# Designing a minibinder for an Akkermansia BFN domain

The target is a BFN domain-containing protein from Akkermansia, possibly a single domain of it. Its binding site spans strands, helices and loops, mixing nonpolar and charged side chains.

Target sequence: MPEEKLITVEPYALLYTRAGAGVCLRDPLTGKVGVIFMELPDGMALEQVLKGGRPARPDTSSLLAHLLSAMECRVRLVLINGRKDEVFYARVAVEAVNEVMEKLVELDARPSDALMIAARFGTGIKIIPAVWESMENIFPQLEQLETDSVDSRAPVYVADL

The 63-residue starting binder, the first running best: MSKYNKFFKAFDKKYLKIFKEKGVKTLDEVEEILKEQMKGFGNAGHFIKRLKEILFEEYKKQQ

Backbone model:
Amino acid sequence: MPEEKLITVEPYALLYTRAGAGVCLRDPLTGKVGVIFMELPDGMALEQVLKGGRPARPDTSSLLAHLLSAMECRVRLVLINGRKDEVFYARVAVEAVNEVMEKLVELDARPSDALMIAARFGTGIKIIPAVWESMENIFPQLEQLETDSVDSRAPVYVADL
Amino acid sequence: MSKYNKFFKAFDKKYLKIFKEKGVKTLDEVEEILKEQMKGFGNAGHFIKRLKEILFEEYKKQQ
Repeated sequence: MPEEKLITVEPYALLYTRAGAGVCLRDPLTGKVGVIFMELPDGMALEQVLKGGRPARPDTSSLLAHLLSAMECRVRLVLINGRKDEVFYARVAVEAVNEVMEKLVELDARPSDALMIAARFGTGIKIIPAVWESMENIFPQLEQLETDSVDSRAPVYVADL
Repeated sequence: MSKYNKFFKAFDKKYLKIFKEKGVKTLDEVEEILKEQMKGFGNAGHFIKRLKEILFEEYKKQQ
């Protein structure tokens, strides 16, 4: 069988509750929005990176990005490649090229870390089609909510990107 | 963090008021209310397990 084309998605919004966060990813070709849940601090960190923010002192995520840049690595692929229940898995393909060698390394990562790497390096975000199809389209529900609102009628806080 | 804290505070106040109005006595009752509210946001059940504990404890503190 021919290999299936990977789905390209873009970060669309962040959802927040006291119990955790969710990154909304949008397929611009279809308008479908899916959500990946994560711990609250991870969502906040991801939002900061997506909005171009920099911490006052490097956290682990920014140190990693600086290390990759200092080693002249390129981030070739950020892929959401699996799901079990509400736990999603990601991979990051990093290429190191120098005068002596050329090497491609694939790393397992939490979705939050992978997405921050994608944002920092400007790498497109891909999802395996079967994983994307398993995700509920939440655009209808999200469309009804005001962003950046403290209105308690909503079940989640929505941060627009 | 202050913008999220405003929302979380309003959210807690809303649900604690609902629990009081409905005479909530059990964690299962809290869970059912939250399930209805989060219907349609994918499988948010993972967060409901945590959120019910947080809200029920806060509710009991105010009784």

None of these binders has been made or assayed, so all structures and outcomes are computed predictions.

## Mutant 1

Q: What follows from changing binder Phe7 to Arg and Met38 to Asn?

A: Predicted affinity falls sharply. Originally, Phe7 lies against target Val150, Val156 and Tyr157, and Met38 against target Pro155. The mutant cannot be placed reliably; polar replacements may suit this nonpolar stretch poorly.

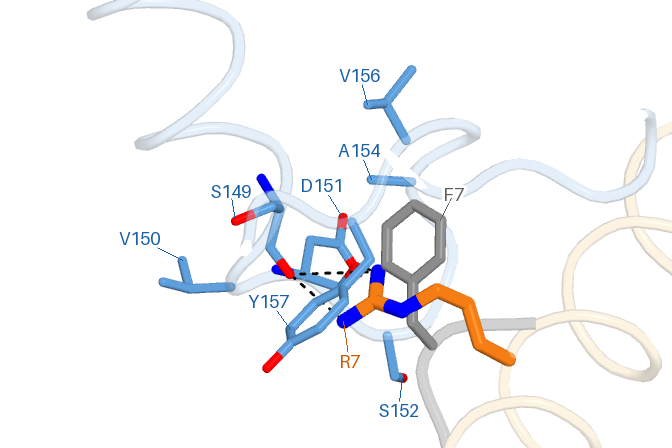
Phe7 to Arg, with the old side chain gray, the new one orange and target residues, including Val150 and Tyr157, blue. Dashes in these pictures mark polar contacts in a single prediction; the text counts only contacts that most of the models share.

## Mutant 2

Q: How do Phe8 to Tyr, Met38 to Lys, Asn43 to Pro and Leu51 to Pro fare?

A: Predicted affinity decreases greatly, and the new contacts are uncertain. Phe8 normally meets target Tyr16 through Arg18, and Leu51 target Ala19. Proline might disrupt the third helix, but no replacement is isolated.

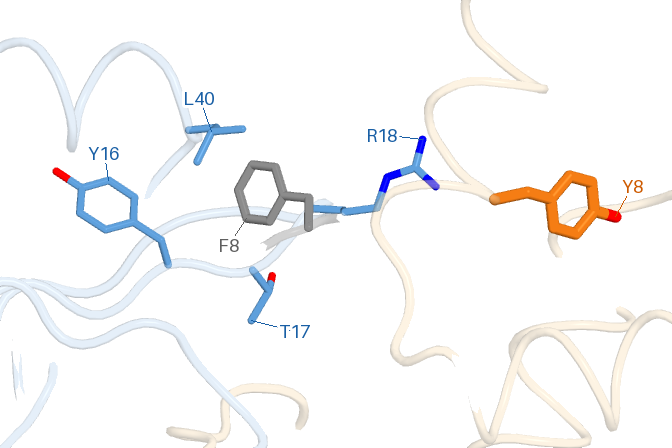
Phe8 to Tyr, overlaid on the earlier pose beside target Tyr16 and Leu40.

## Mutant 3

Q: What about Tyr15 to Trp, Ala44 to Pro, Gly45 to Ser and His46 to Lys?

A: Predicted affinity rises, making this the running best. The larger Trp15 reaches target Pro155, and Pro44 turns a glancing touch on target Phe37 into packing. Ser45 and the Lys46 backbone hydrogen-bond to target Glu86, where His46 previously rested. These gains may outweigh losses at target Val150 and Gln141.

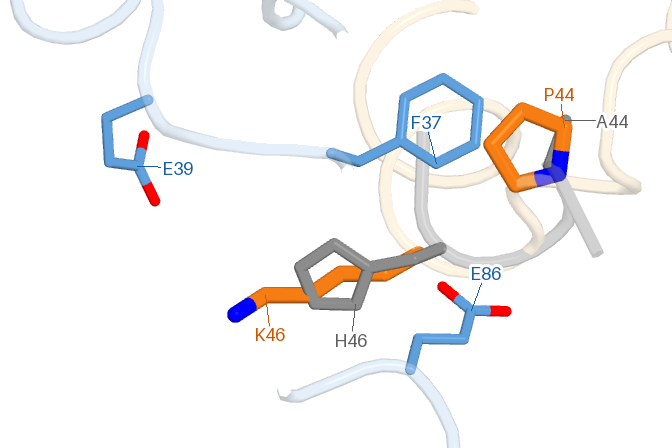
His46 to Lys and Ala44 to Pro, with target Phe37, Glu39 and Glu86.

## Mutant 4

Q: What do Ala10 to Val and Leu51 to Phe do?

A: They are predicted to diminish binding greatly. Ala10 grazes target Val150, and Leu51 rests on target Ala19. Larger side chains might crowd these spots, though no dependable bound structure supports this.

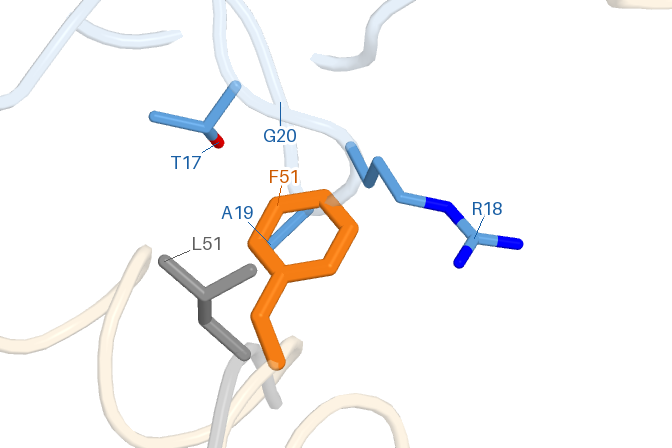
Leu51 to Phe, overlaid on the earlier pose near target Arg18 and Ala19.

## Mutant 5

Q: How does binding respond to Tyr4 to Thr, Phe41 to Lys and Ser45 to His?

A: Predicted affinity drops steeply, with no trustworthy placement. The replacements probably sacrifice aromatic packing, from Tyr4 on target Tyr16 and Met44 and from Phe41 on target Leu145. Hydrogen bonds to target Glu47 and Glu86 are also at risk.

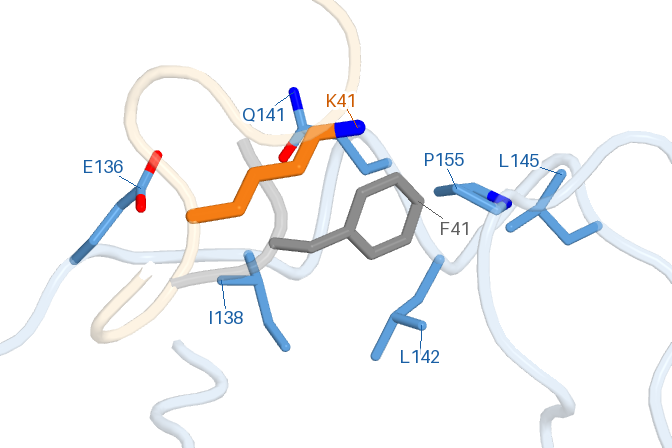
Phe41 to Lys, overlaid on the earlier pose near target Gln141 and Leu145.

## Mutant 6

Q: What comes of Phe7 to Pro, Phe8 to Asp and Phe11 to Leu?

A: Predicted affinity falls far below the running best. Together, the three rings cover target Tyr16 through Arg18 and Pro155 through Tyr157. Removing them all plausibly strips too much nonpolar surface, though the mutant's arrangement is unresolved.

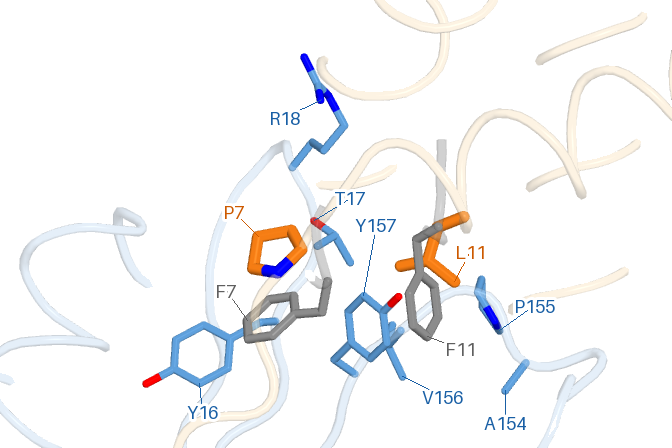
Phe11 to Leu and Phe7 to Pro, with target Tyr16, Pro155 and Tyr157.

## Mutant 7

Q: How do Asn5 to Asp, Asn43 to Met and Glu58 to Lys fare?

A: Predicted affinity increases, and all three carry forward. Where Asn43 only skims the surface, Met43 settles against target Thr17 and Phe37. This nonpolar contact is a plausible but unisolated contributor: position 5 still has no stable partner, and Lys58 brings positive charge near target Arg18.

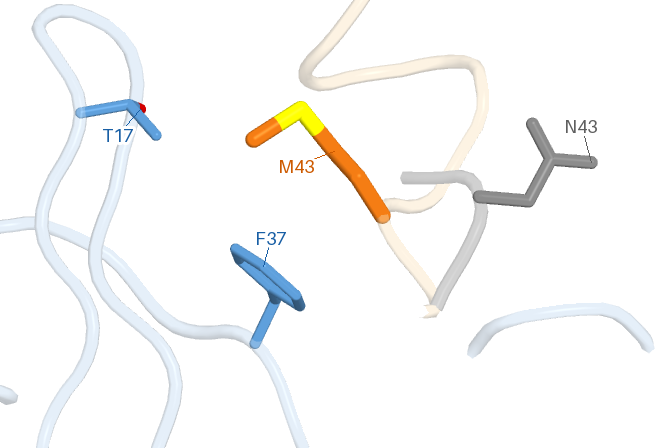
Asn43 to Met, with target Thr17 and Phe37.

## Mutant 8

Q: What about Ala10 to Thr and Met38 to Leu?

A: Predicted affinity is about unchanged, so the running best stays. Leucine keeps methionine's nonpolar contact with target Pro155, while Thr10, like alanine, merely brushes target Val150.

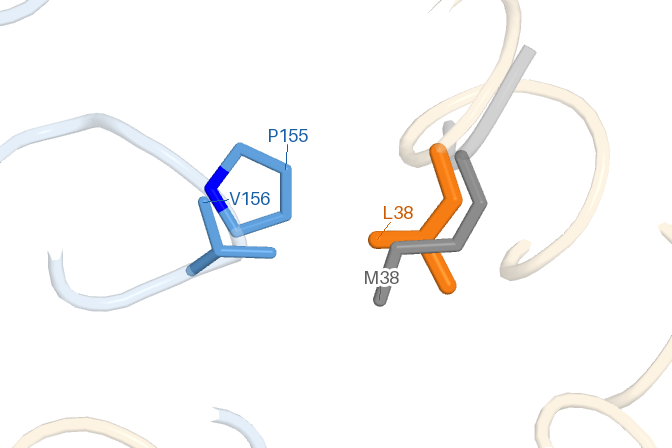
Met38 to Leu, with target Pro155 and Val156.

## Mutant 9

Q: What follows from Lys14 to Glu, Met43 to Phe, Pro44 to Asn and Arg50 to Leu?

A: Predicted affinity decreases sharply. Phe43 adds contact with target Val156, but Asn44 leaves target Phe37, and Glu14 gives up hydrogen bonds to target Ser152 and Arg153. Leu50 cannot keep arginine's salt bridge to target Glu39 or its hydrogen bond to target Ala19. The losses apparently dominate.

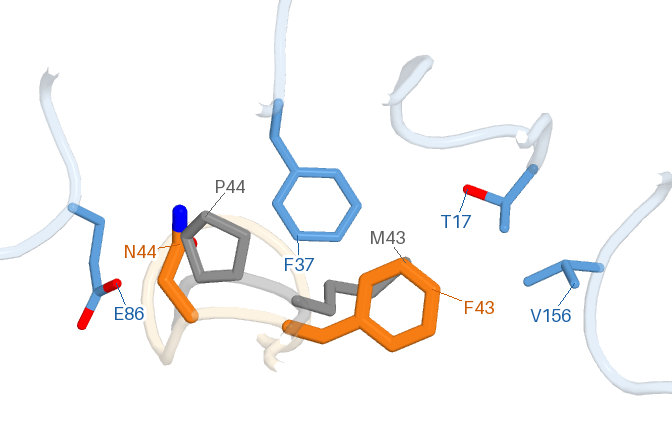
Met43 to Phe and Pro44 to Asn, with target Phe37, Glu86 and Val156.

## Mutant 10

Q: What do Ala10 to Val, Asp12 to Glu, Lys14 to Glu and Lys39 to Tyr do?

A: They are predicted to diminish binding severely, leaving no reliable complex. Glu14 cannot donate lysine's hydrogen bonds to the target backbone, and lengthening Asp12 might disturb its salt bridge with target Arg18.

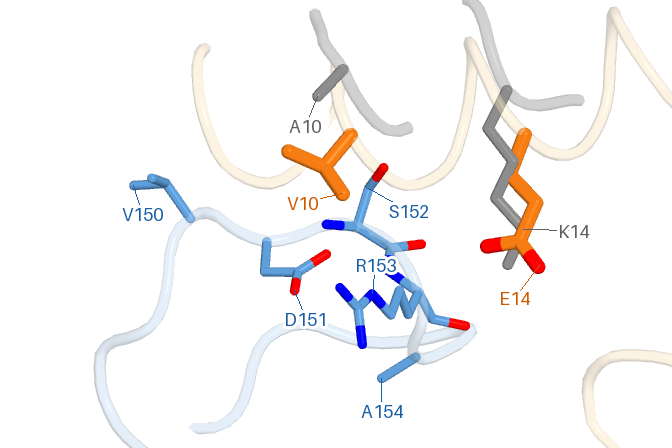
Lys14 to Glu and Ala10 to Val, overlaid on the earlier pose near target Val150 through Ala154.

## Mutant 11

Q: How does binding respond to Phe7 to Pro and Gln37 to Ala?

A: Predicted affinity rises, giving a new running best. Of phenylalanine's partners, Pro7 keeps only target Tyr157, but Ala10 and Phe11 now cover target Val150, and Phe8 reaches target Leu40. Position 37, previously peripheral, gains a backbone hydrogen bond to target Arg153 as Lys14 loses one. The interface may be resettling favorably, and proline alone seems unlikely to explain mutant 6.

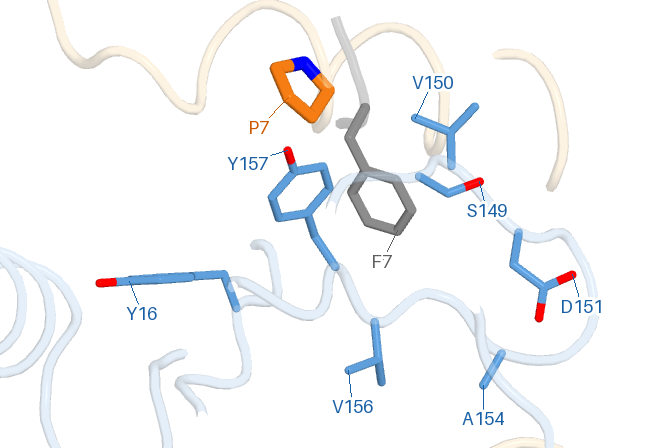
Phe7 to Pro, with target Val150, Val156 and Tyr157.

## Mutant 12

Q: What comes of Phe41 to Val and Met43 to Leu?

A: Predicted affinity falls steeply. Leu43 still meets target Phe37, while Val41 keeps target Gln141 but loses target Leu145. Valine may be too short, although neither replacement is tested alone.

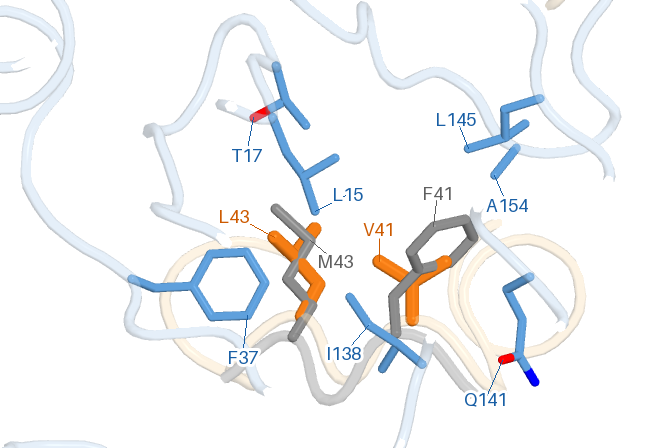
Phe41 to Val and Met43 to Leu, with target Phe37, Gln141 and Leu145.

## Mutant 13

Q: How do Lys9 to Trp, Trp15 to Tyr and Met38 to Trp fare?

A: A large decrease in predicted affinity follows. Trp9 finds no lasting partner, and Tyr15 loses tryptophan's contacts with target Arg153 through Pro155. Trp38 trades target Pro155 for Thr17, while binder Phe11 leaves target Val150 and Tyr157. Bulk at position 38 may displace this target segment.

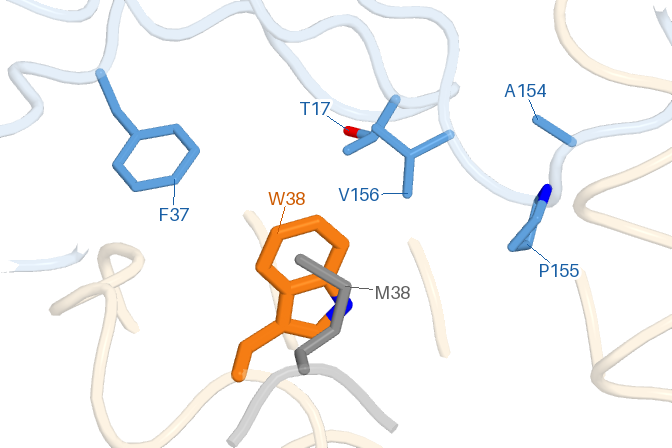
Met38 to Trp, with target Thr17, Pro155 and Val156.

## Mutant 14

Q: What about Phe8 to Met, Leu34 to Ala, Phe41 to Tyr and Pro44 to Ala?

A: Predicted affinity drops greatly, and the binder's position is unclear. The replacements may weaken several nonpolar contacts at once: Phe8 on target Leu40, Phe41 on target Leu145 and Pro44 on target Phe37.

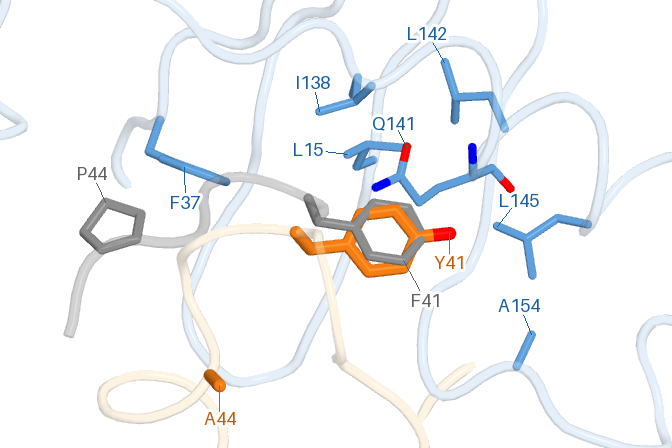
Phe41 to Tyr and Pro44 to Ala, with target Phe37, Gln141 and Leu145.

## Mutant 15

Q: What do Lys3 to Thr and Ile18 to Val do?

A: Predicted affinity holds roughly steady, and neither is kept. Removing Lys3 ends both a salt bridge with target Glu47 and a like-charge approach to target Lys51, effects that may cancel. Position 18 stays clear of the target.

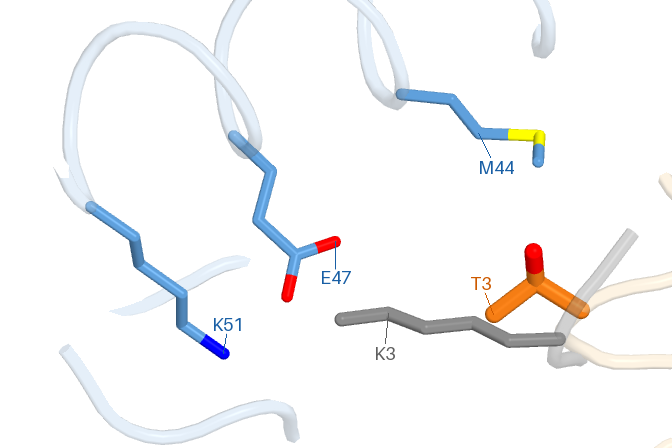
Lys3 to Thr, with target Met44, Glu47 and Lys51.

## Mutant 16

Q: What follows from Tyr4 to Arg, Phe11 to Arg and Arg50 to Glu?

A: Predicted affinity decreases sharply, with no credible bound arrangement. Charges replace the rings facing target Tyr16, Val156 and Tyr157, and Glu50 would probably repel target Glu39, the former salt-bridge partner.

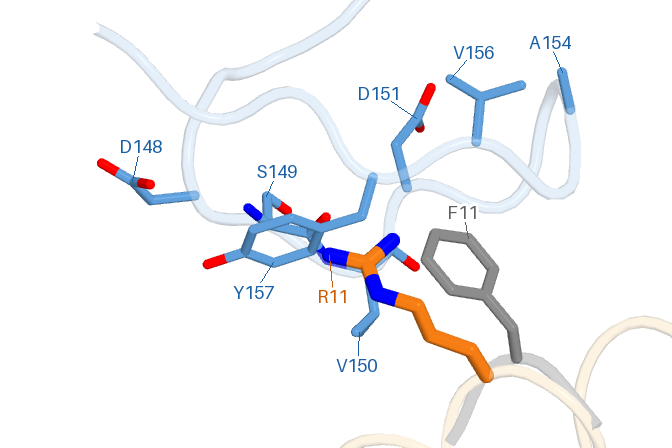
Phe11 to Arg, overlaid on the earlier pose near target Val150, Val156 and Tyr157.

## Mutant 17

Q: How does binding respond to Lys14 to Gln and Leu51 to Ile?

A: Predicted affinity falls greatly. Gln14 gains a hydrogen bond to the target Ser152 backbone, but Ile51 loses target Arg18 while keeping Ala19. Packing on target Leu40 and Val150 also disappears. These modest shifts only partly explain the drop.

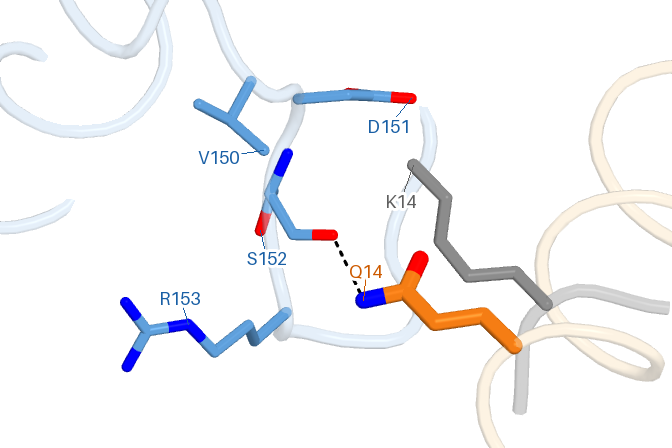
Lys14 to Gln, with target Val150 through Arg153.

## What the target favors

Mutant 11 is the overall best, with a confidently modelled interface and predicted binding far better than the start. It combines the replacements of mutants 3, 7 and 11.

Final sequence: MSKYDKPFKAFDKKWLKIFKEKGVKTLDEVEEILKEAMKGFGMPSKFIKRLKEILFEKYKKQQ

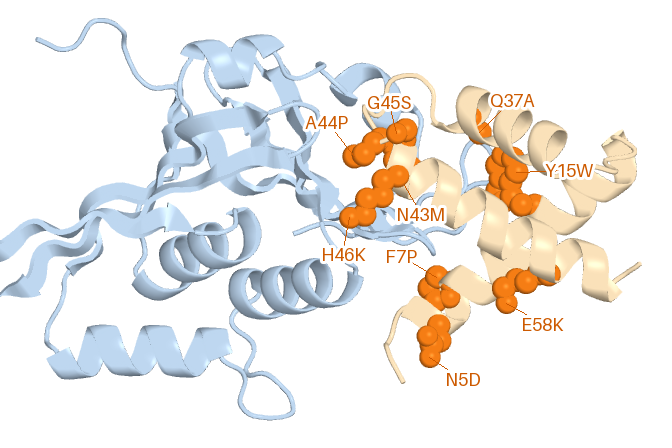
The final complex, with the target pale blue, the binder pale orange and changed side chains as orange spheres.

The predictions favor broad nonpolar coverage, though grouped replacements leave individual roles inferred. Aromatic binder residues Tyr4, Phe8, Phe11 and Trp15 cover the target around Tyr16 and Pro155 through Tyr157. Position 38 suits a medium nonpolar side chain, Met or Leu. In the binder's loop, Phe41 reaches target Leu145, while Met43 and Pro44 cover target Phe37. Binder Phe47 and Leu51 lie against target Ala19.

Favored polar contacts pair binder Asp12 with target Arg18, basic Lys46 and Arg50 with target Glu39, and the Ser45 backbone with target Glu86. The predictions argue against charging the nonpolar anchors, removing several rings together, shrinking Phe41, replacing Arg50 or reshaping Leu51.